The target is a bacterial peptidyl-prolyl cis-trans isomerase.

Target sequence: MVSFSCQFIGTLMYRNYRFFVFLSLLFFQNLALADQTDTPLTGKEYLKQNAEREGVIVTRSGLQYEILQSGDGATPRRRDRVVAHYRGTFIDGKEFDSSFKRNKPLEFRTDQVIKGWGEALMLMKEGDKWRLHIPYKLGYGKDGYGPIPPKSVLIFEVELLEVKR

Starting nanobody binder, numbered sequentially along the chain: EVQLVESGGGLVQPGGSLRLSCAASGGTISTYIMGWFRQAPGKEREFVAAIGPPPLGPAYADSVKGRFTISADNSKNTAYLQMNSLKPEDTAVYYCAKGDYYNYDDWGQGTLVTVSS

Predicted complex (target, then binder):
């Protein structure tokens, strides 16, 4: 019984003592760190950290994605028409667009969207819902457009509703 | 409802550059697909470039790809077409248009671009 600070099966009496001590330490550390970590991440730093998260897949282009829901339908080919719902946010969580606010999904060809979307759609199946983390070179680039500032990393939740031929 | 006014056309020598502007009123350009089209004398109007709200990406006609760049400034409610390495074949009236999902329904009056020595 070397270190009791780490262990957990055993008797209920020992559990209460160890649990209380660990909670106190984590509580104080979390309070101190929260104030010091309020500095905004750069897009590059965000993508580096995000690539290390469990369930995130990084493609050769640098596109990162997570599968939130899996479908079993068709996979779009280049230039196929598709119907999708989406919600787009910046790395700070601020939303820049949502098809849900309009209660109307978007219909388009896979070559009419930013590069990151086009790549992702040709990996998805009808019925999939993915979260995309898009480097700016696969988005709107160093110049940006509309609500998108220069060099923005874009985060999208994309639900692929239909693949049309 | 939405009015589009092009400017920045003119006479330029081959190899030169121009920047066209399309100022919008009566609507917010960041909610539209914005496009540039051109019509040379005796020819049909042809697509040049377009850009739209996310996730719609920039698109260019093959004849201008690498030479022209579409952009916009939301604070000025204005779309732009930067035209570099201009050729005599680029001589046309250039029209700005706005649309929804690649259907264009409002058009500017056009601005003339002449590329000649």
């Amino acid at each position: 019984m070397v270190s009791f600070s780490c262990q957990f099966i055993g008797t209920l009496m020992y559990r209460n003592y160890r649990f209380f001590v660990f909670l106190s330490l984590l509580f104080f550390q979390n309070l101190a760190l929260a104030d010091q970590t309020d500095t905004p991440l750069t897009g590059k730093e965000y993508l580096k950290q995000n690539a290390e998260r469990e369930g995130v897949i990084v493609t050769r282009s640098g596109l990162q994605y997570e599968i939130l829901q899996s479908g079993d339908g068709a996979t779009p080919r280049r230039r196929d028409r598709v119907v999708a719902h989406y919600r787009g946010t910046f790395i700070d969580g601020k939303e820049f667009d949502s098809s849900f606010k309009r209660n109307k999904p978007l219909e388009f060809r896979t070559d009419q969207v930013i590069k990151g979307w086009g790549e992702a759609l040709m990996l998805m199946k009808e019925g999939d819902k993915w979260r995309l983390h898009i480097p700016y070179k696969l988005g709107y680039g160093k110049d940006g457009y509309g609500p998108i500032p220069p060099k923005s990393v874009l985060i999208f939740e994309v639900e692929l509703l239909e693949v049309k031929r | 409802e939405v009015q589009l006014v092009e400017s920045g056309g003119g006479l330029v020598q081959p190899g030169g550059s121009l920047r066209l502007s399309c100022a919008a009123s009566g609507g917010t350009i960041s909610t539209y697909i914005m496009g540039w089209f051109r019509q040379a004398p005796g020819k049909e109007r042809e697509f040049v470039a377009a850009i739209g709200p996310p996730p719609l990406g920039p698109a260019y006609a093959d004849s201008v790809k690498g030479r022209f760049t579409i952009s916009a400034d939301n604070s000025k409610n204005t779309a732009y077409l930067q035209m570099n390495s201009l050729k005599p074949e680029d001589t046309a009236v250039y029209y700005c248009a706005k649309g929804d999902y690649y259907n264009y329904d409002d058009w500017g009056q056009g601005t003339l671009v002449t590329v000649s020595s």

All structures and binding effects here are computed, not measured.

## Variant 1: Pro54→Arg

Does Pro54→Arg, in the binder's CDR2 loop, improve binding to the target?

Prediction: No, it's roughly neutral. Proline packs against the target's Phe96, Tyr140, Pro147 and Ile148, and its backbone hydrogen-bonds to Tyr86. With arginine the binder sits differently: residue 54 lies against the target's Leu106 and Val113, and its backbone bonds to Gln112, Ile114 and Tyr140. The new contacts apparently just replace the old, and the starting design stays.

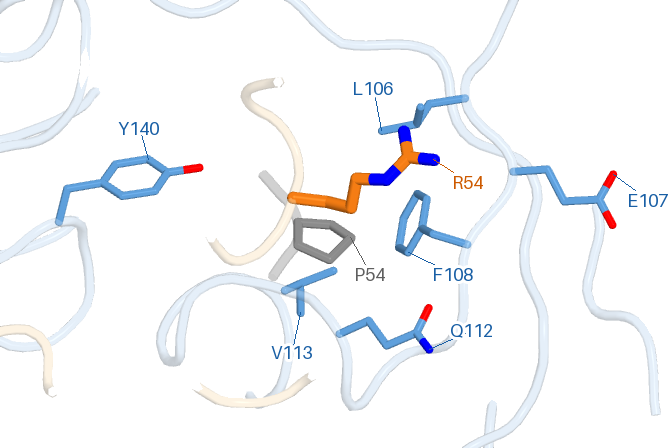
Pro54→Arg near target Leu106, Val113 and Tyr140, with the old binder laid onto the new pose (old side chain gray, new orange, target blue). Throughout, dashed lines are the polar contacts of just the one model drawn; the text goes by what most predictions agree on, which may be fewer bonds.

## Variant 2: Tyr101→Trp

Does the Tyr101→Trp variant lose affinity for the target?

Prediction: No, affinity is preserved. Either aromatic ring at this CDR3 position rests on the target's Leu106. The larger one finds no additional partner, and tyrosine stays.

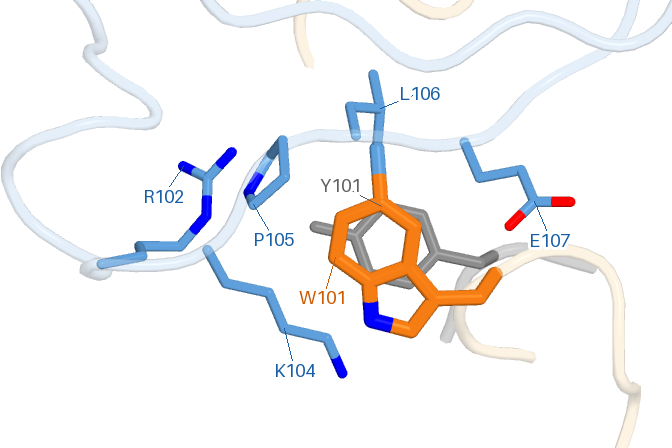
Tyr101→Trp with target Lys104, Leu106 and Glu107.

## Variant 3: Tyr32→Phe

What's the binding verdict on Tyr32→Phe?

Prediction: Indifferent, with no real change. Tyr32, in CDR1, makes no lasting contact with the target. Once its hydroxyl is gone, the backbones of binder residues 32 and 29 hydrogen-bond to the target's Tyr145. These bonds bring no evident benefit, and the substitution is dropped.

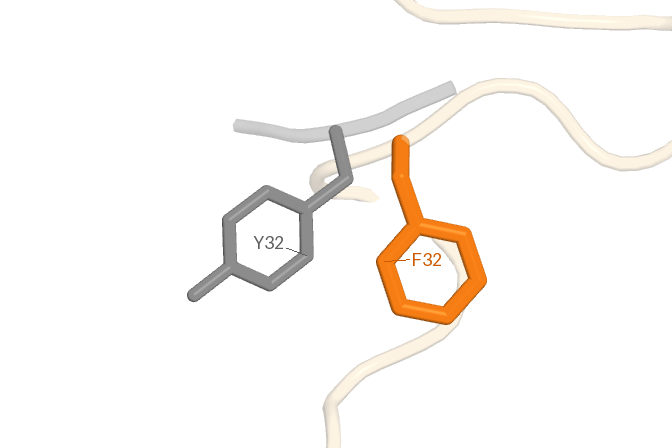
Tyr32→Phe, with no target residue close enough to be drawn.

## Variant 4: Gly57→Leu

Is binding lost with Gly57→Leu?

Prediction: No, it's gained. Glycine at this CDR2 position offers only a backbone hydrogen bond to the target's Gln112. Leucine keeps that bond and adds packing against Gln112, Val113, Ile114 and Tyr140, probably covering a largely nonpolar patch that glycine leaves bare.

Nearby, the binder's Gly52 and Pro54 pick up the target's Tyr145 as framework residue Ala72 lets go of it, and the binder's Pro55 now packs on Ile114. This becomes the best design so far.

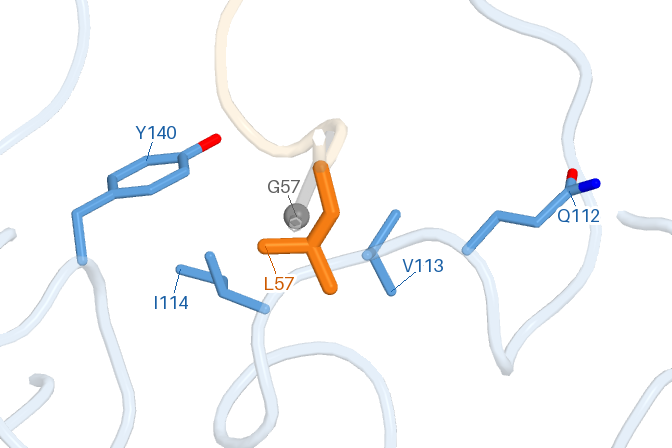
Gly57→Leu with target Gln112, Val113, Ile114 and Tyr140.

## Variant 5: Asp100→Asn

Could you tell me whether Asp100→Asn makes this a weaker binder?

Prediction: Not weaker, just equivalent. Asp100, in CDR3, forms a salt bridge with the target's Lys104, while uncharged asparagine holds no stable contact. The bridge seems to contribute little, as is common when water competes for the charges. Aspartate stays.

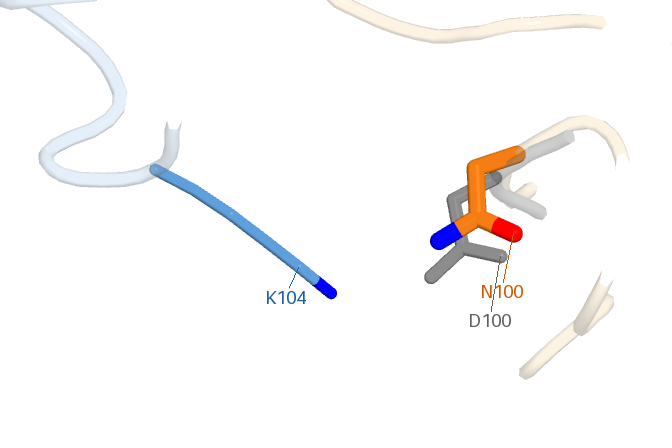
Asp100→Asn with target Lys104.

## Variant 6: Leu57→Lys

Would Leu57→Lys be a gain or a loss for binding?

Prediction: Neither one. Lysine keeps the backbone bond to the target's Gln112 and the packing on Gln112 and Val113. It gives up Ile114 and Tyr140, and the binder's Pro55 stops packing on Ile114. Lysine's long hydrocarbon stem may replace enough of leucine's surface to compensate. Leucine is retained.

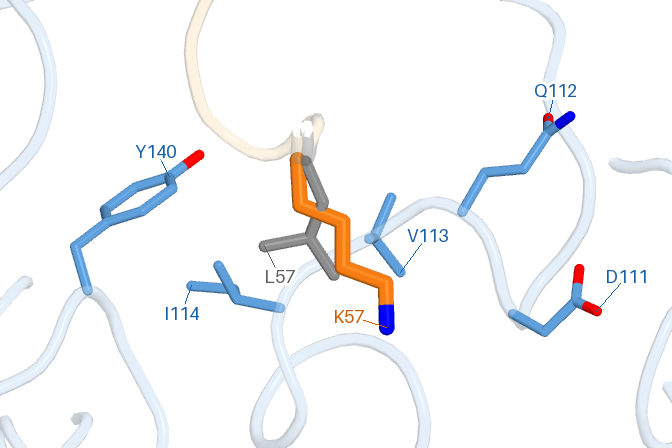
Leu57→Lys with target Asp111, Gln112, Val113, Ile114 and Tyr140.

## Variant 7: Ile51→Tyr/Tyr102→Asp

Does Ile51→Tyr/Tyr102→Asp improve binding to the target?

Prediction: Yes. In CDR2, Tyr51 packs on the target's Tyr145, as isoleucine does. In CDR3, the binder's Tyr102 lies against the target's Arg81 and Glu107 and hydrogen-bonds to Arg81, whereas aspartate only grazes that arginine. The binder's Tyr101 takes up packing on Arg81, Glu107 and Phe108, while its Pro55 loses Leu106.

Aspartate may make room for Tyr101 and suit the nearby positive charge, but the two substitutions arrive together, so neither can take the credit. Both enter the best design so far.

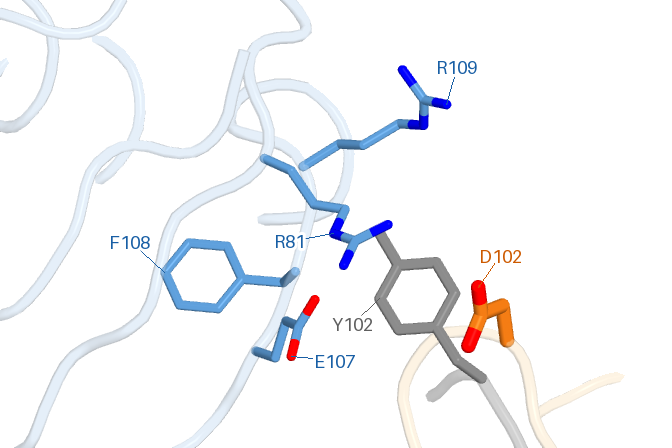
Tyr102→Asp with target Arg81, Glu107, Phe108 and Arg109.

## Variant 8: Pro55→Val

Does the Pro55→Val variant lose affinity for the target?

Prediction: Yes, affinity is lost. Pro55, in CDR2, nestles among the target's Tyr86, Val113, Ile114, Trp117 and Phe156. Valine keeps most of this, including a backbone bond to Ile114, but loses the packing on Ile114 and a backbone bond to Tyr140.

The binder's Pro54 shifts too, trading its bond to Tyr86 for one to Tyr140, and Gly52 loses its bond to Tyr145. Proline's ring probably holds the loop in a shape that fits this pocket, and it is kept.

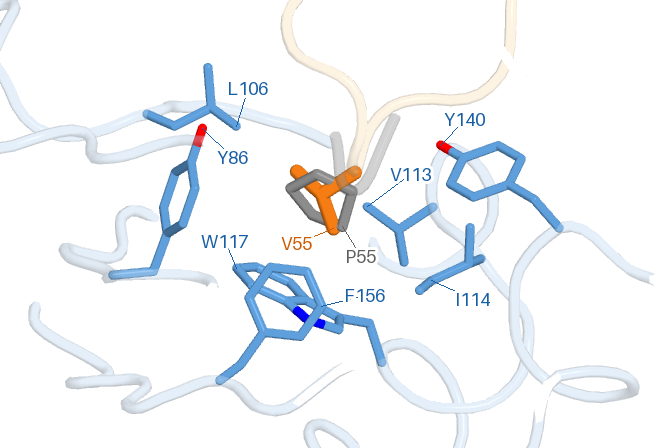
Pro55→Val with target Tyr86, Val113, Ile114, Trp117 and Phe156.

## Variant 9: Tyr51→Phe/Pro58→Ile

What's the binding verdict on Tyr51→Phe/Pro58→Ile?

Prediction: Unfavorable, with weaker binding. Both CDR2 positions touch the target's Tyr145 before and after, but the binder's Leu57 loses its contact with Tyr140. Removing a rigid proline may loosen the loop, though this pair cannot separate that from the loss of the hydroxyl at 51. Neither substitution is kept.

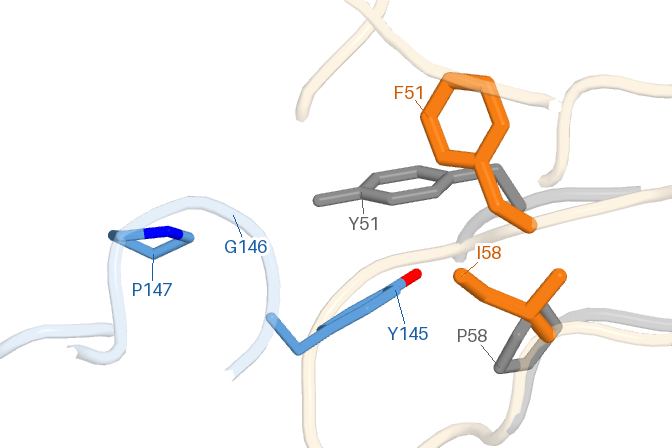
Tyr51→Phe/Pro58→Ile with target Tyr145, Gly146 and Pro147.

## Variant 10: Gly52→Lys

Is binding lost with Gly52→Lys?

Prediction: Yes, binding declines. The backbone bond from this CDR2 position to the target's Tyr145 survives, and the binder's Tyr51 gains contact with Gly146. However, its Pro55 stops packing on Val113 and Ile114, and its Leu57 on Tyr140. A long side chain here likely nudges the loop off its nonpolar partners, so glycine stays.

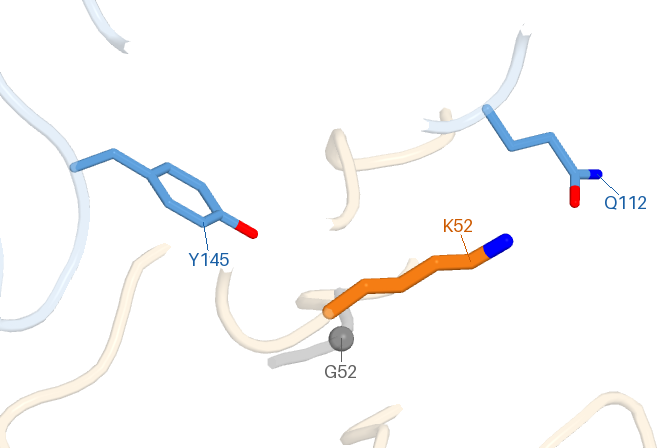
Gly52→Lys with target Gln112 and Tyr145.

## Variant 11: Tyr51→Met/Leu56→Val

Might Tyr51→Met/Leu56→Val make this a weaker binder?

Prediction: Yes, a weaker binder. Methionine still lies against the target's Tyr145. At position 56 in CDR2, leucine packs on the target's Leu106 and Phe108, while the shorter valine reaches neither and keeps only the backbone bond to Tyr140. The binder's Tyr101 also loses Phe108. The contacts point toward position 56, although the pair alone cannot prove it. Both are dropped.

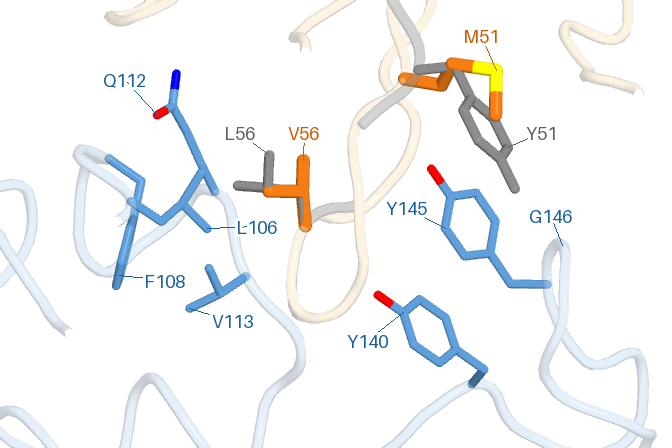
Tyr51→Met/Leu56→Val with target Leu106, Phe108, Tyr140 and Tyr145.

## Variant 12: Thr31→Ile

Would Thr31→Ile be a gain or a loss for binding?

Prediction: Neither one. Both residues at this CDR1 position rest against the target's Arg102, and the binder's Pro55 regains Leu106. Extra nonpolar bulk seems to offer little beside a charged partner, and isoleucine is not carried forward.

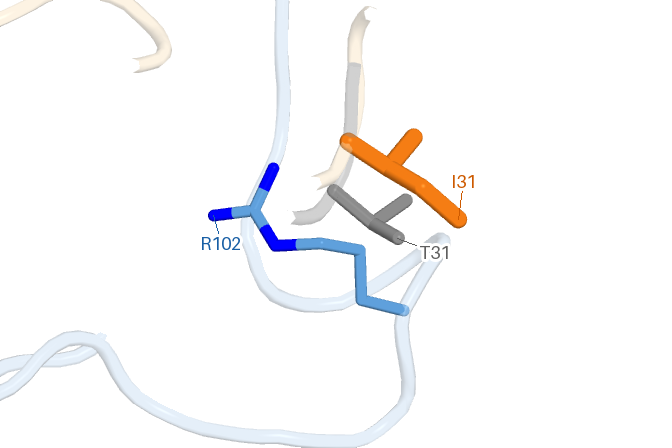
Thr31→Ile with target Arg102.

## Variant 13: Tyr51→Met

Does Tyr51→Met on its own improve binding to the target?

Prediction: No, it's roughly neutral. Methionine keeps the packing on the target's Tyr145, while the binder's Pro53 picks up Arg102 and its Pro55 picks up Leu106. Tyrosine stays, but neither its ring nor its hydroxyl appears essential. This suggests that Leu56→Val drives the predicted loss in variant 11.

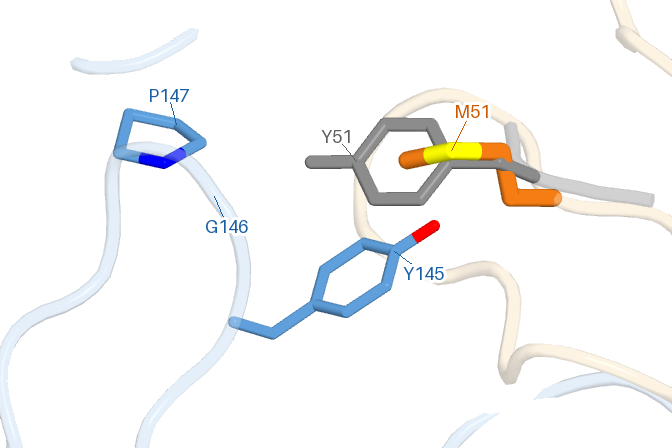
Tyr51→Met with target Tyr145, Gly146 and Pro147.

## Variant 14: Leu57→Ala

Does the Leu57→Ala variant lose affinity for the target?

Prediction: Yes, affinity is lost. Alanine keeps the backbone bond to the target's Gln112 but packs only on Val113. The binder's Pro55 swaps packing on Ile114 for Leu106, and its Tyr101 loses Arg81 and Phe108. Since leucine and lysine both serve here while glycine and alanine fall short, side-chain reach seems to be what matters. Leucine remains.

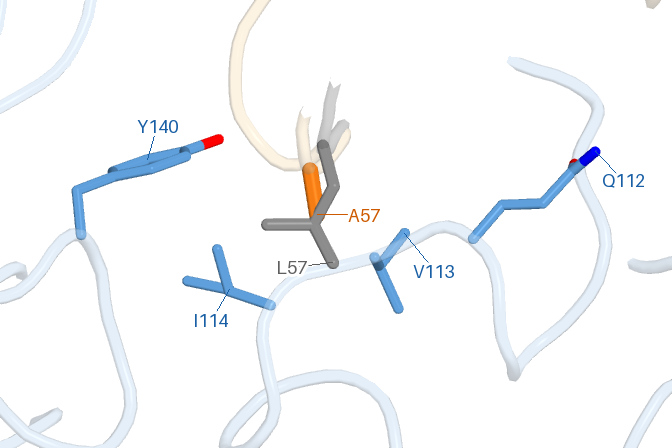
Leu57→Ala with target Gln112, Val113, Ile114 and Tyr140.

## Variant 15: Leu56→Glu

What's the binding verdict on Leu56→Glu?

Prediction: Unfavorable, with much weaker binding. Glutamate retains the target's Leu106 and the backbone bond to Tyr140, but both it and the binder's Tyr101 lose Phe108. The size of the drop probably reflects a carboxylate pushed into nonpolar surroundings, shedding water without finding a charged partner. Leucine is kept.

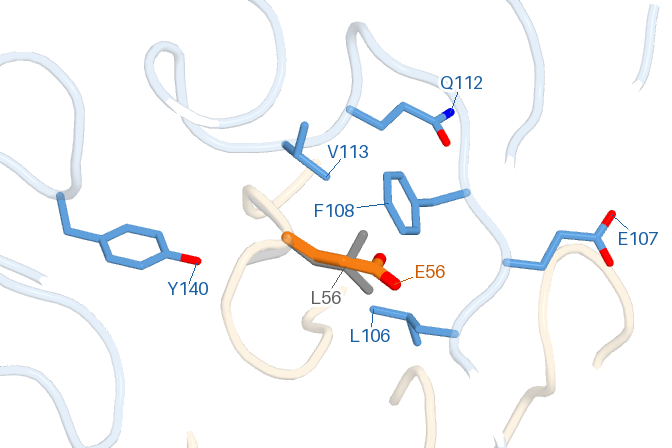
Leu56→Glu with target Leu106, Phe108, Val113 and Tyr140.

## Variant 16: Thr31→Asp

Is binding lost with Thr31→Asp?

Prediction: No, it's gained. Like threonine, aspartate lies against the target's Arg102. The binder's Pro55 regains Leu106, but it also does so with Thr31→Ile, so the contacts alone don't explain the difference. Attraction between opposite charges is a plausible reason, although no salt bridge appears. This becomes the best design so far.

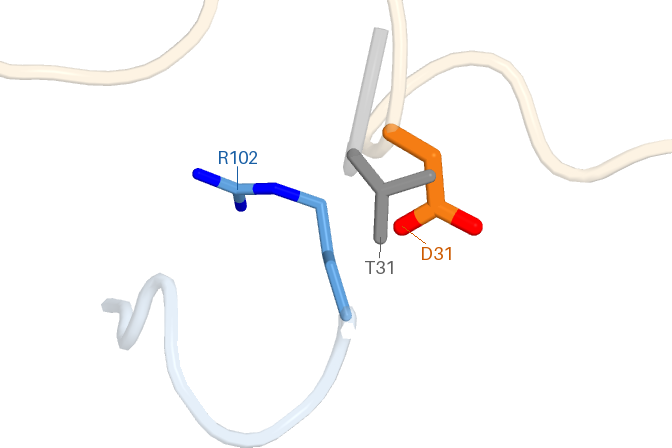
Thr31→Asp with target Arg102.

## Variant 17: Pro54→Asp

Can you tell me if Pro54→Asp makes this a weaker binder?

Prediction: Yes, far weaker, and no reliable binding pose emerges. Pro54 sits among the target's Phe96, Tyr140, Tyr145 and Ile148, with its backbone bonded to Tyr86. A short, charged side chain plausibly suits this nonpolar site poorly. Arginine is tolerated in variant 1, but in a different pose, perhaps helped by its long stem. Proline stays.

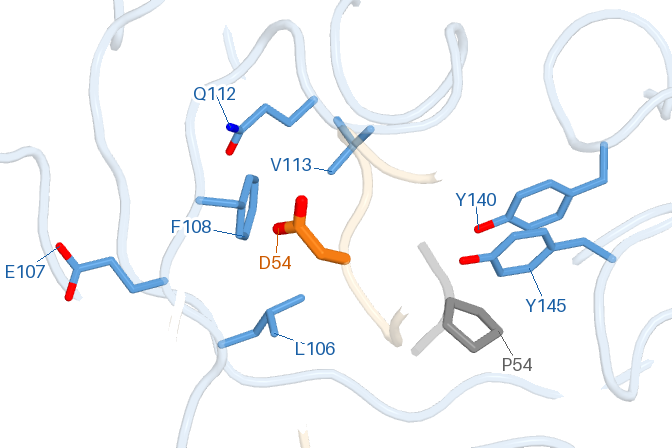
Pro54→Asp laid onto the earlier design's pose, with target Leu106, Phe108, Tyr140 and Tyr145.

## What the target wants

The best design overall carries Thr31→Asp/Ile51→Tyr/Gly57→Leu/Tyr102→Asp. It is predicted to bind far better than the starting design, with a confidently modelled interface.

Final sequence: EVQLVESGGGLVQPGGSLRLSCAASGGTISDYIMGWFRQAPGKEREFVAAYGPPPLLPAYADSVKGRFTISADNSKNTAYLQMNSLKPEDTAVYYCAKGDYDNYDDWGQGTLVTVSS

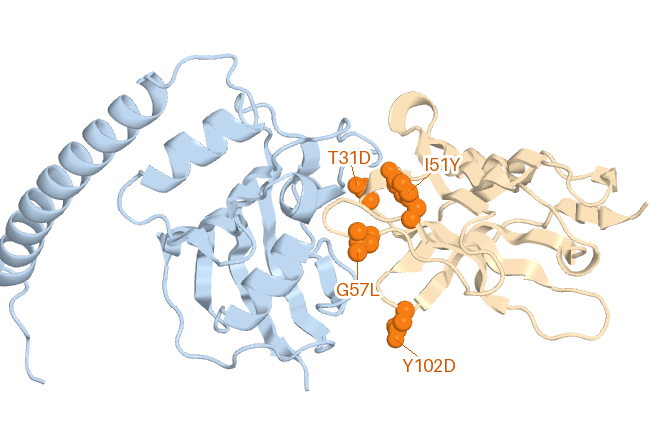
The whole final complex, with the target pale blue, the binder pale orange and the side chains that differ from the start as orange spheres.

The predictions favor a largely nonpolar CDR2 as the core of the interface. Pro54 and Pro55 fit the target's aromatic pocket around Tyr86, Phe96, Trp117 and Tyr140. The binder's Leu56 covers Leu106 and Phe108, and position 57 needs leucine or a similarly long side chain to lie along Gln112 and Val113. Beside the target's Tyr145, binder position 52 does better with glycine than lysine, while 51 accepts tyrosine or methionine.

Outside this loop, the predictions favor aspartate at binder position 31, beside the target's Arg102. The binder's aromatic Tyr101 packs on Arg81, Glu107, Phe108 and Arg109. Its neighbor Asp102 is supported only as part of a pair, and the salt bridge from Asp100 looks dispensable.

The changes predicted to cost most are acidic residues at binder positions 54 and 56. Also best avoided are shortening the side chains at 56 or 57, adding bulk at 52, replacing Pro55 and, less certainly, replacing Pro58.